Fitting a nanobody to a Moraxella winged helix-turn-helix protein

A helical surface that mixes small and bulky nonpolar side chains with charged ones sets a binder two tasks: to cover the nonpolar patches closely, and to leave each charge with a partner or access to water. This site on a winged helix-turn-helix domain-containing protein from Moraxella poses that problem.

Target sequence: MNTLDSYKALILAYLKTGATLEPMTALNLWGCWSLSQRITELKQDGYPIQSRMTTAPSGKRHAIYWIEPSDITKLTGVMA

Starting nanobody: EVQLQESGGGLVQAGGSLRLSCAASGSLAGYDVFGWYRQAPGKQREVVAVIVTGGPPLYVDSVKGRFTISRDNAKNTVYLQMNSLKPEDTAVYYCNVSSLYDPALDEWGKGTLVTVSS

A model of the two together, with the target as the first chain:
Amino acid sequence: MNTLDSYKALILAYLKTGATLEPMTALNLWGCWSLSQRITELKQDGYPIQSRMTTAPSGKRHAIYWIEPSDITKLTGVMA
Amino acid sequence: EVQLQESGGGLVQAGGSLRLSCAASGSLAGYDVFGWYRQAPGKQREVVAVIVTGGPPLYVDSVKGRFTISRDNAKNTVYLQMNSLKPEDTAVYYCNVSSLYDPALDEWGKGTLVTVSS
Repeated sequence: MNTLDSYKALILAYLKTGATLEPMTALNLWGCWSLSQRITELKQDGYPIQSRMTTAPSGKRHAIYWIEPSDITKLTGVMA
Repeated sequence: EVQLQESGGGLVQAGGSLRLSCAASGSLAGYDVFGWYRQAPGKQREVVAVIVTGGPPLYVDSVKGRFTISRDNAKNTVYLQMNSLKPEDTAVYYCNVSSLYDPALDEWGKGTLVTVSS
């Protein structure tokens, strides 16, 4: 396991709570500068992560990531 | 597959300590992500601590320096040592074992209540 696997584990754990995740959140919470790359890897391994582009207060566009509540229930057996 | 059972919760005064245990019914071989989550009344479940096999433990900022996640592979058990407890730590604590590489490997405990009084 490497540091990128640790970031992937944190990202996945966060998304499984039903929260939405943005690059600034990943940077602030974990020092992760590479959220989009980690998301791509998780999707390749079969995680049903959704994304949408949005605009920050600064005017800068970025992605928001989440797992749909129904998919969280399917993955965990727990209502999101 | 494996079933998880948390224990060690209870009522404790602020500043106190508790040690949570999460015992698996069988081998945790095949799982590589181990975590503790918590859910306070009326709030969304949140991550507390996560450890990947071979990697360092990672914590949410609000518990850094106070909580420690660890594993005992021989006992198929995950631990959460909680020191310097605060009333805001009051929640049901859930253990999770999962895999980065197989979404079907995802098991949750039923939770243990931790109440921290002032």

Residues are numbered sequentially along each chain, not by an antibody convention. Every gain, loss and neutral effect here is a computational estimate, as is every structure. Each round alters the parent, the best design so far, and its swaps are kept only if the variant scores above that parent.

What does G54S+L100A, in CDR2 and CDR3, do to the starting design? It is expected to reduce affinity. The binder's Gly54 only grazes target Met1, but Leu100 rests against target Asp5, Lys8 and Ala9. The variant cannot be placed reliably. Alanine probably gives up much of leucine's packing, though the serine may share the blame.

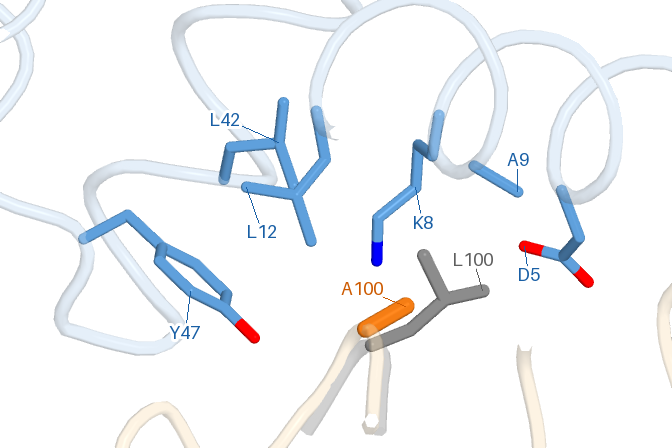
L100A, with the old side chain gray, the new one orange, and target residues including Asp5, Lys8 and Ala9 blue. Dashes in these pictures mark polar contacts in a single prediction; some don't hold up in repeat predictions, and the text doesn't count them.

How does L58Y+L100F, which makes two leucines aromatic, fare? It scores below the parent. Leu58 in CDR2 originally lies against target Ser6 and Leu10, and Leu100 against the same helix. Either ring could crowd that surface, but without a dependable model of the complex the cause stays open.

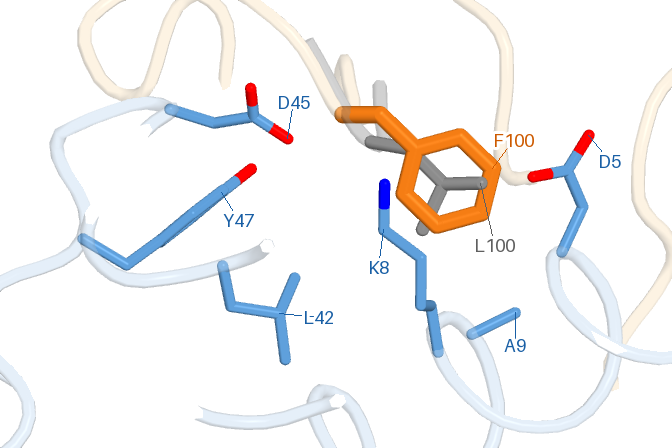
L100F beside target Asp5, Lys8, Ala9 and Tyr47.

What about L58Y alone? The modelled interface improves, and this variant becomes the parent. Tyr58 keeps the contact with target Leu10 and exchanges Ser6 for Trp30, whose broad aromatic surface plausibly suits a ring. By inference, Phe100 is the liability in the previous round.

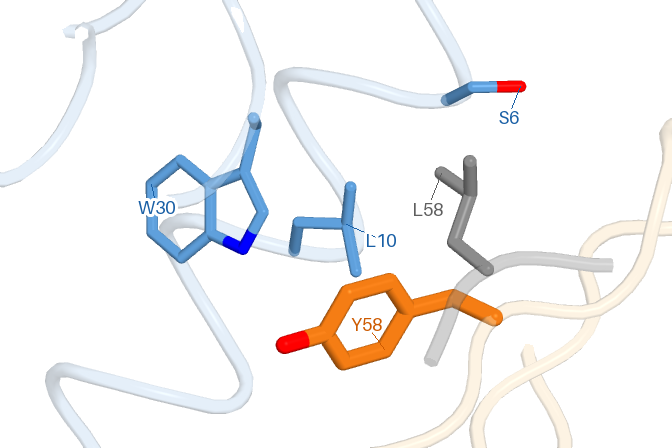
L58Y with target Ser6, Leu10 and Trp30.

What follows from T53V+P103I, in CDR2 and CDR3? The pair is predicted to be tolerated, with no clear gain, and is not kept. Binder residue 53 skims target Met1 either way. Ile103 retains proline's contacts with target Gly46 and Tyr47 and adds Leu75. However, the binder's Asp106 leaves Leu75 and its Asn96 loses a hydrogen bond to target Lys16, so the changes may cancel.

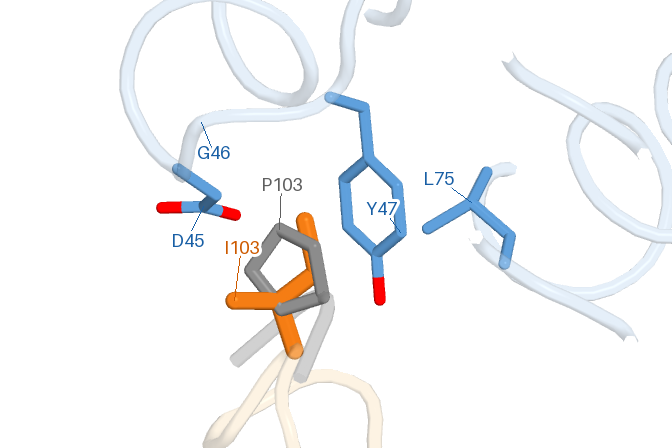
P103I near target Gly46, Tyr47 and Leu75.

How does L100I+D102E, both in CDR3, compare? It scores level with the parent, which stays. Ile100 still meets target Asp5 and Ala9, trading Lys8 for Met1 and Leu12, while binder Asp106 slips off target Leu75. Glu102, like the aspartate, hardly reaches target Tyr47. Position 100 seems to accept another aliphatic side chain of leucine's size.

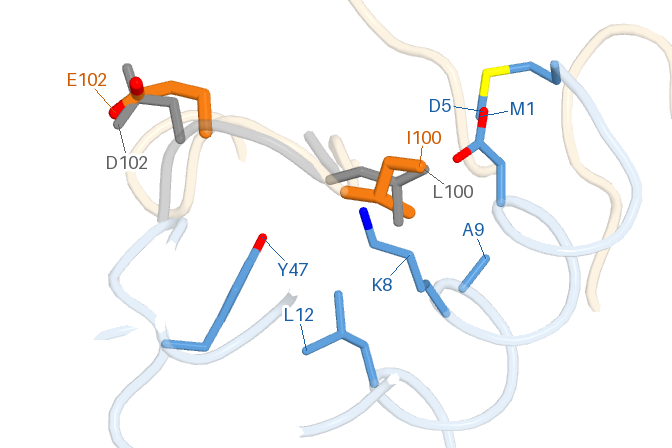
L100I+D102E among target Met1, Asp5, Ala9, Leu12 and Tyr47.

What is the effect of Y58R+S98L, in CDR2 and CDR3? It is predicted to be severely damaging, and no reliable pose emerges. Arginine puts a charge where Tyr58 covers target Leu10 and Trp30. Leucine adds nonpolar bulk where the small Ser98 just brushes target Lys16. Either mismatch could account for the loss.

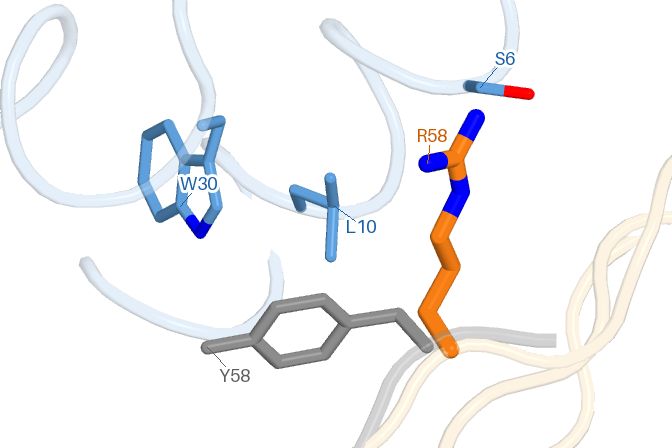
Y58R, laid onto the parent's pose, with target Ser6, Leu10 and Trp30.

How does the calculation judge S98I+D106S in CDR3? It strongly disfavors the pair. The parent's Asp106 forms a salt bridge with target Lys16 and leans on Leu75. Serine cannot supply that charge, and Ile98 may crowd the same lysine. Both explanations are inferences, since the variant's placement is uncertain.

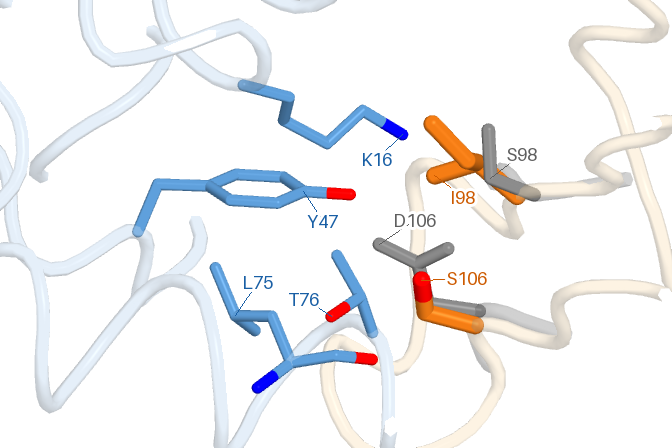
S98I+D106S, overlaid on the parent's pose, near target Lys16, Tyr47 and Leu75.

Does V52A in CDR2 make a difference? Predicted affinity is essentially unchanged, so the parent stands. Alanine touches target Met1 as valine does, and binder Gln44 gains a hydrogen bond to the backbone of target Gly18. Valine's extra bulk appears dispensable here.

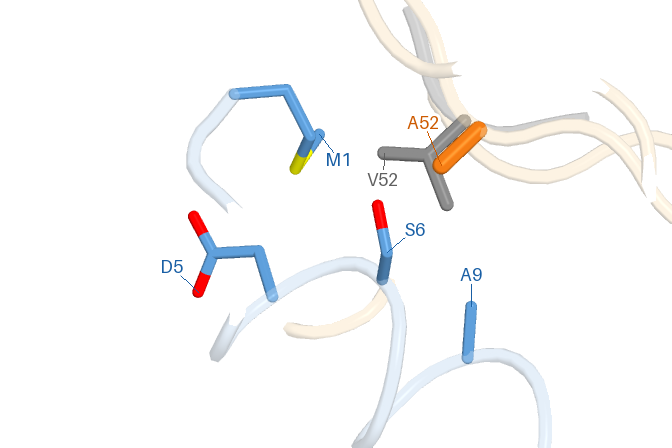
V52A beside target Met1, Asp5, Ser6 and Ala9.

Where does V52T+P103I land? It scores above the parent, and both swaps are carried forward. Thr52 stays against target Met1, while Ile103 again adds target Leu75 to Gly46 and Tyr47 as binder Asp106 loses that leucine. Elsewhere, binder Gln44 gains a backbone hydrogen bond at target Gly18 and contact with Ala19, and binder Tyr101 settles against target Asp5. Isoleucine's longer nonpolar reach may help, but it gives no net gain alongside T53V, so the credit belongs to the pair.

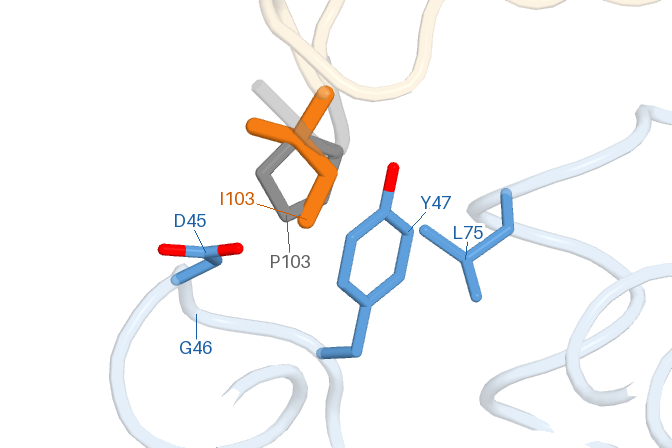
P103I with target Asp45, Gly46, Tyr47 and Leu75.

What happens with Y58L+Y101R, in CDR2 and CDR3? The modelled interface deteriorates sharply. Leu58 holds target Leu10 but loses Trp30. Tyr101 both lies against and hydrogen-bonds to target Asp5, whereas arginine finds no lasting partner despite its complementary charge. The binder also loses the Gln44 bond to target Gly18 and the Ile103 contact with target Gly46. Undoing L58Y probably explains part of the decline, leaving arginine's share unknown.

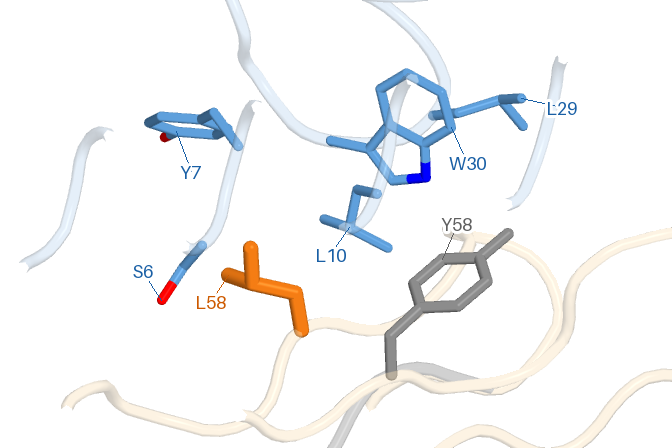
Y58L near target Ser6, Leu10, Leu29 and Trp30.

What comes of S98G+L100F in CDR3? It is expected to reduce affinity greatly, and the variant has no trustworthy pose. In this parent, Leu100 fits against target Met1, Asp5, Lys8 and Ala9. A rigid ring may be too large there, consistent with the earlier Phe100 variant. Replacing Ser98, near target Lys16, with glycine may also loosen the loop.

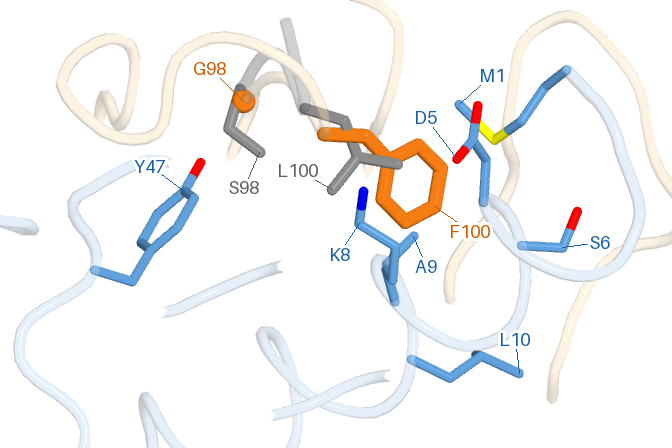
S98G+L100F, set onto the parent's pose, with target Met1, Asp5, Lys8 and Ala9.

How does Y58L+I103P, which restores two starting residues, perform? It scores far below the parent. Leu58 again loses target Trp30, and Pro103 leaves target Gly46 and only skims Tyr47 and Leu75. In the binder's framework, Tyr37 loses a hydrogen bond to the backbone of target Ala13, Val47 parts from that alanine, and Gln44 from target Ala19. Binder Tyr101 gains target Met1, but the wider losses suggest that the larger side chains help seat the whole nanobody.

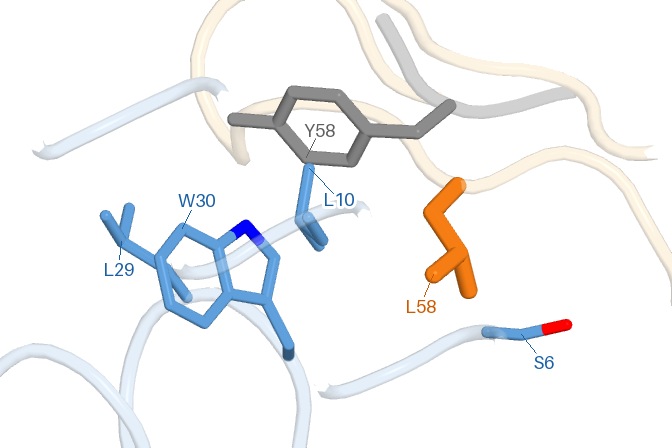
Y58L beside target Leu10, Leu29 and Trp30.

What is the result of Y58P+S98R, in CDR2 and CDR3? It is heavily disfavored by the calculation, which settles on no convincing complex. Proline lacks the aromatic ring that Tyr58 lays over target Leu10 and Trp30, and it may distort the binder's backbone. Arginine brings bulk and a possibly repulsive positive charge to where Ser98 sits at the edge of target Lys16. The two effects cannot be separated.

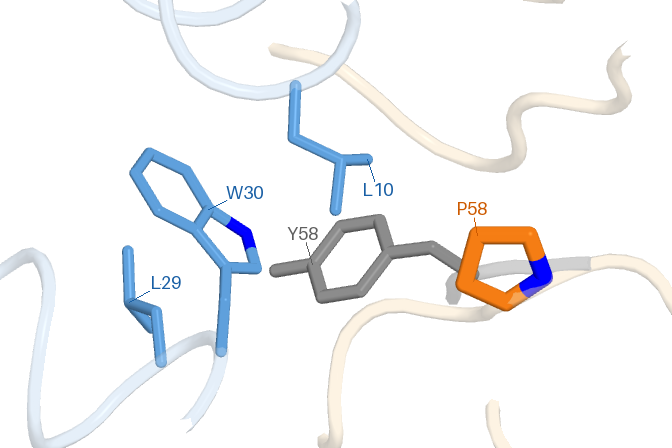
Y58P, superimposed on the parent's pose, with target Leu10, Leu29 and Trp30.

What does D32R+Y101F, in CDR1 and CDR3, bring? It is predicted to be tolerated, without displacing the parent. Binder residue 32 contacts target Met1 with either charge. Phe101 stays against target Asp5 without the hydrogen bond, hinting that the ring matters more than the hydroxyl. Compensation is also possible: binder Tyr37 and Ser99 lose hydrogen bonds, but Ser98 and Ile103 gain them to target Tyr47 and Asp45, and binder Arg45 reaches target Thr76.

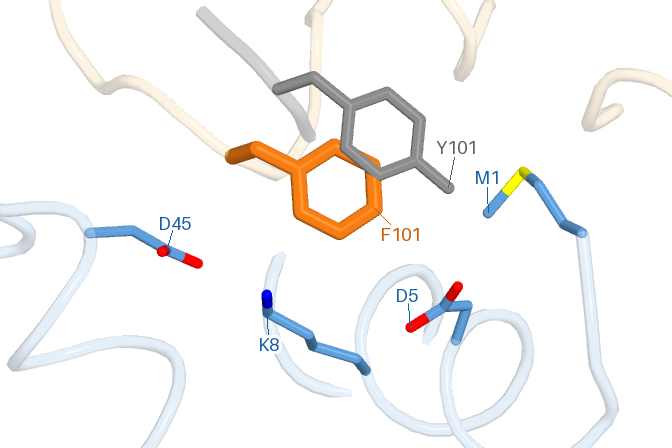
Y101F near target Met1, Asp5, Lys8 and Asp45.

How does V33T+L105A, in CDR1 and CDR3, turn out? It is expected to enhance affinity, and the variant becomes the parent. Thr33 meets target Ala9 as valine does, and binder residue 105 has no lasting target partner in either form, so direct contacts do not explain the gain. The binder may sit slightly differently: its Thr52 gains a hydrogen bond to target Ser6, its Tyr101 reaches target Met1, and its Asp106 meets target Thr76. In exchange, binder Ser99 loses its backbone bond to target Tyr47, while binder Leu100 and Ile103 leave target Ala9 and Gly46, respectively.

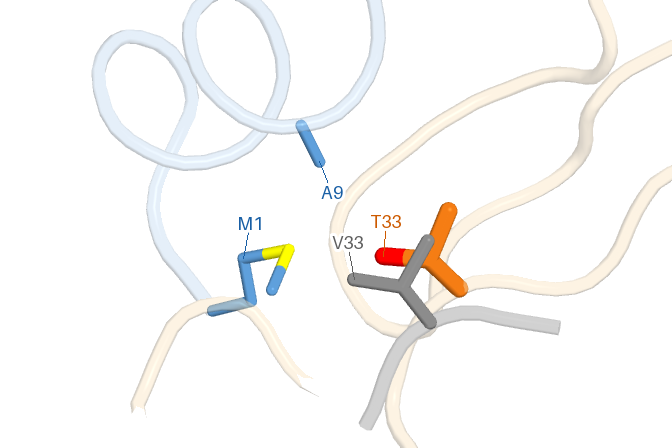
V33T beside target Met1 and Ala9.

What does G55A+Y59L, both in CDR2, do? It is predicted to be very damaging, and the variant's position on the target is unresolved. In the parent, Gly55 only brushes target Ser6 and Tyr59 makes no consistent target contact, so lost packing against the target is an unlikely cause. The loop may depend on glycine's backbone freedom, or on Tyr59 to support its neighbor Tyr58.

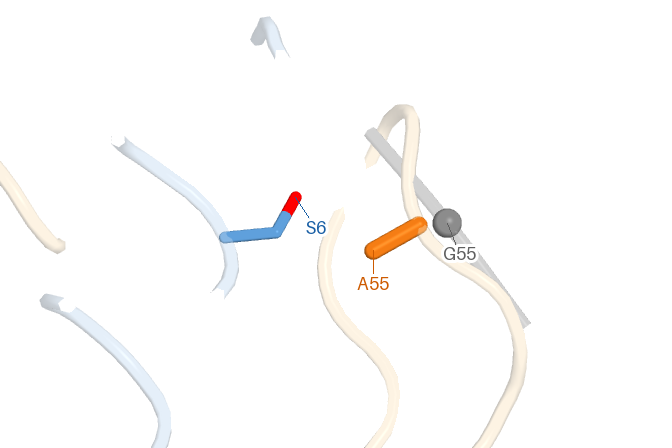
G55A, laid onto the parent's pose, near target Ser6.

The best design overall carries V33T+V52T+L58Y+P103I+L105A. It scores far above the starting nanobody, and its interface is predicted with confidence.

Final nanobody: EVQLQESGGGLVQAGGSLRLSCAASGSLAGYDTFGWYRQAPGKQREVVAVITTGGPPYYVDSVKGRFTISRDNAKNTVYLQMNSLKPEDTAVYYCNVSSLYDIAADEWGKGTLVTVSS

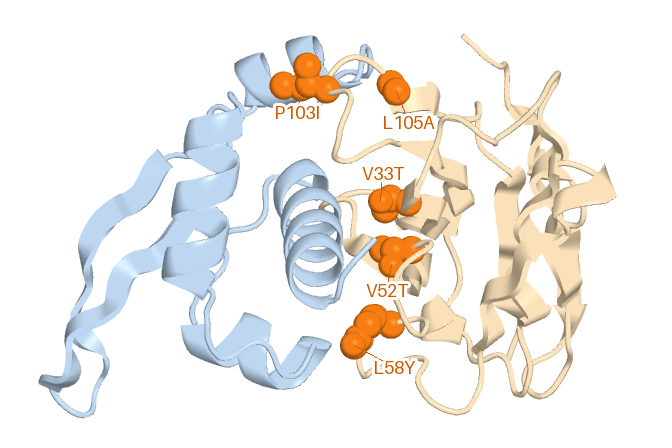
The whole final complex, with the target pale blue, the binder pale orange, and the side chains that differ from the start as orange spheres.

The predictions favor a binder with tyrosine at 58, covering target Leu10 and Trp30, which is the only gain traced to a single swap. In CDR3 they favor a leucine-sized aliphatic side chain at 100 and a ring at 101, both by target Asp5, and isoleucine at 103 against target Tyr47 and Leu75. The best model keeps a negative charge at 106 to pair with target Lys16. Threonines suit binder positions 33 and 52, beside target Ala9 and Ser6, though each arrives with a partner swap. The framework also carries the modelled interface: binder Tyr37 and Val47 cover target Ala13, binder Gln44 bonds to the backbone of target Thr17 and Gly18, and binder Trp108 lies over target Thr76 and Val78.

The predictions disfavor binder variants with leucine, arginine or proline at 58, alanine or phenylalanine at 100, arginine at 101, or serine at 106. They also disfavor every variant that replaces Ser98, and those that alter Gly54, Gly55 or Tyr59. Most of these warnings come from paired swaps, so they mark changes to approach cautiously without fixing the blame on any one of them.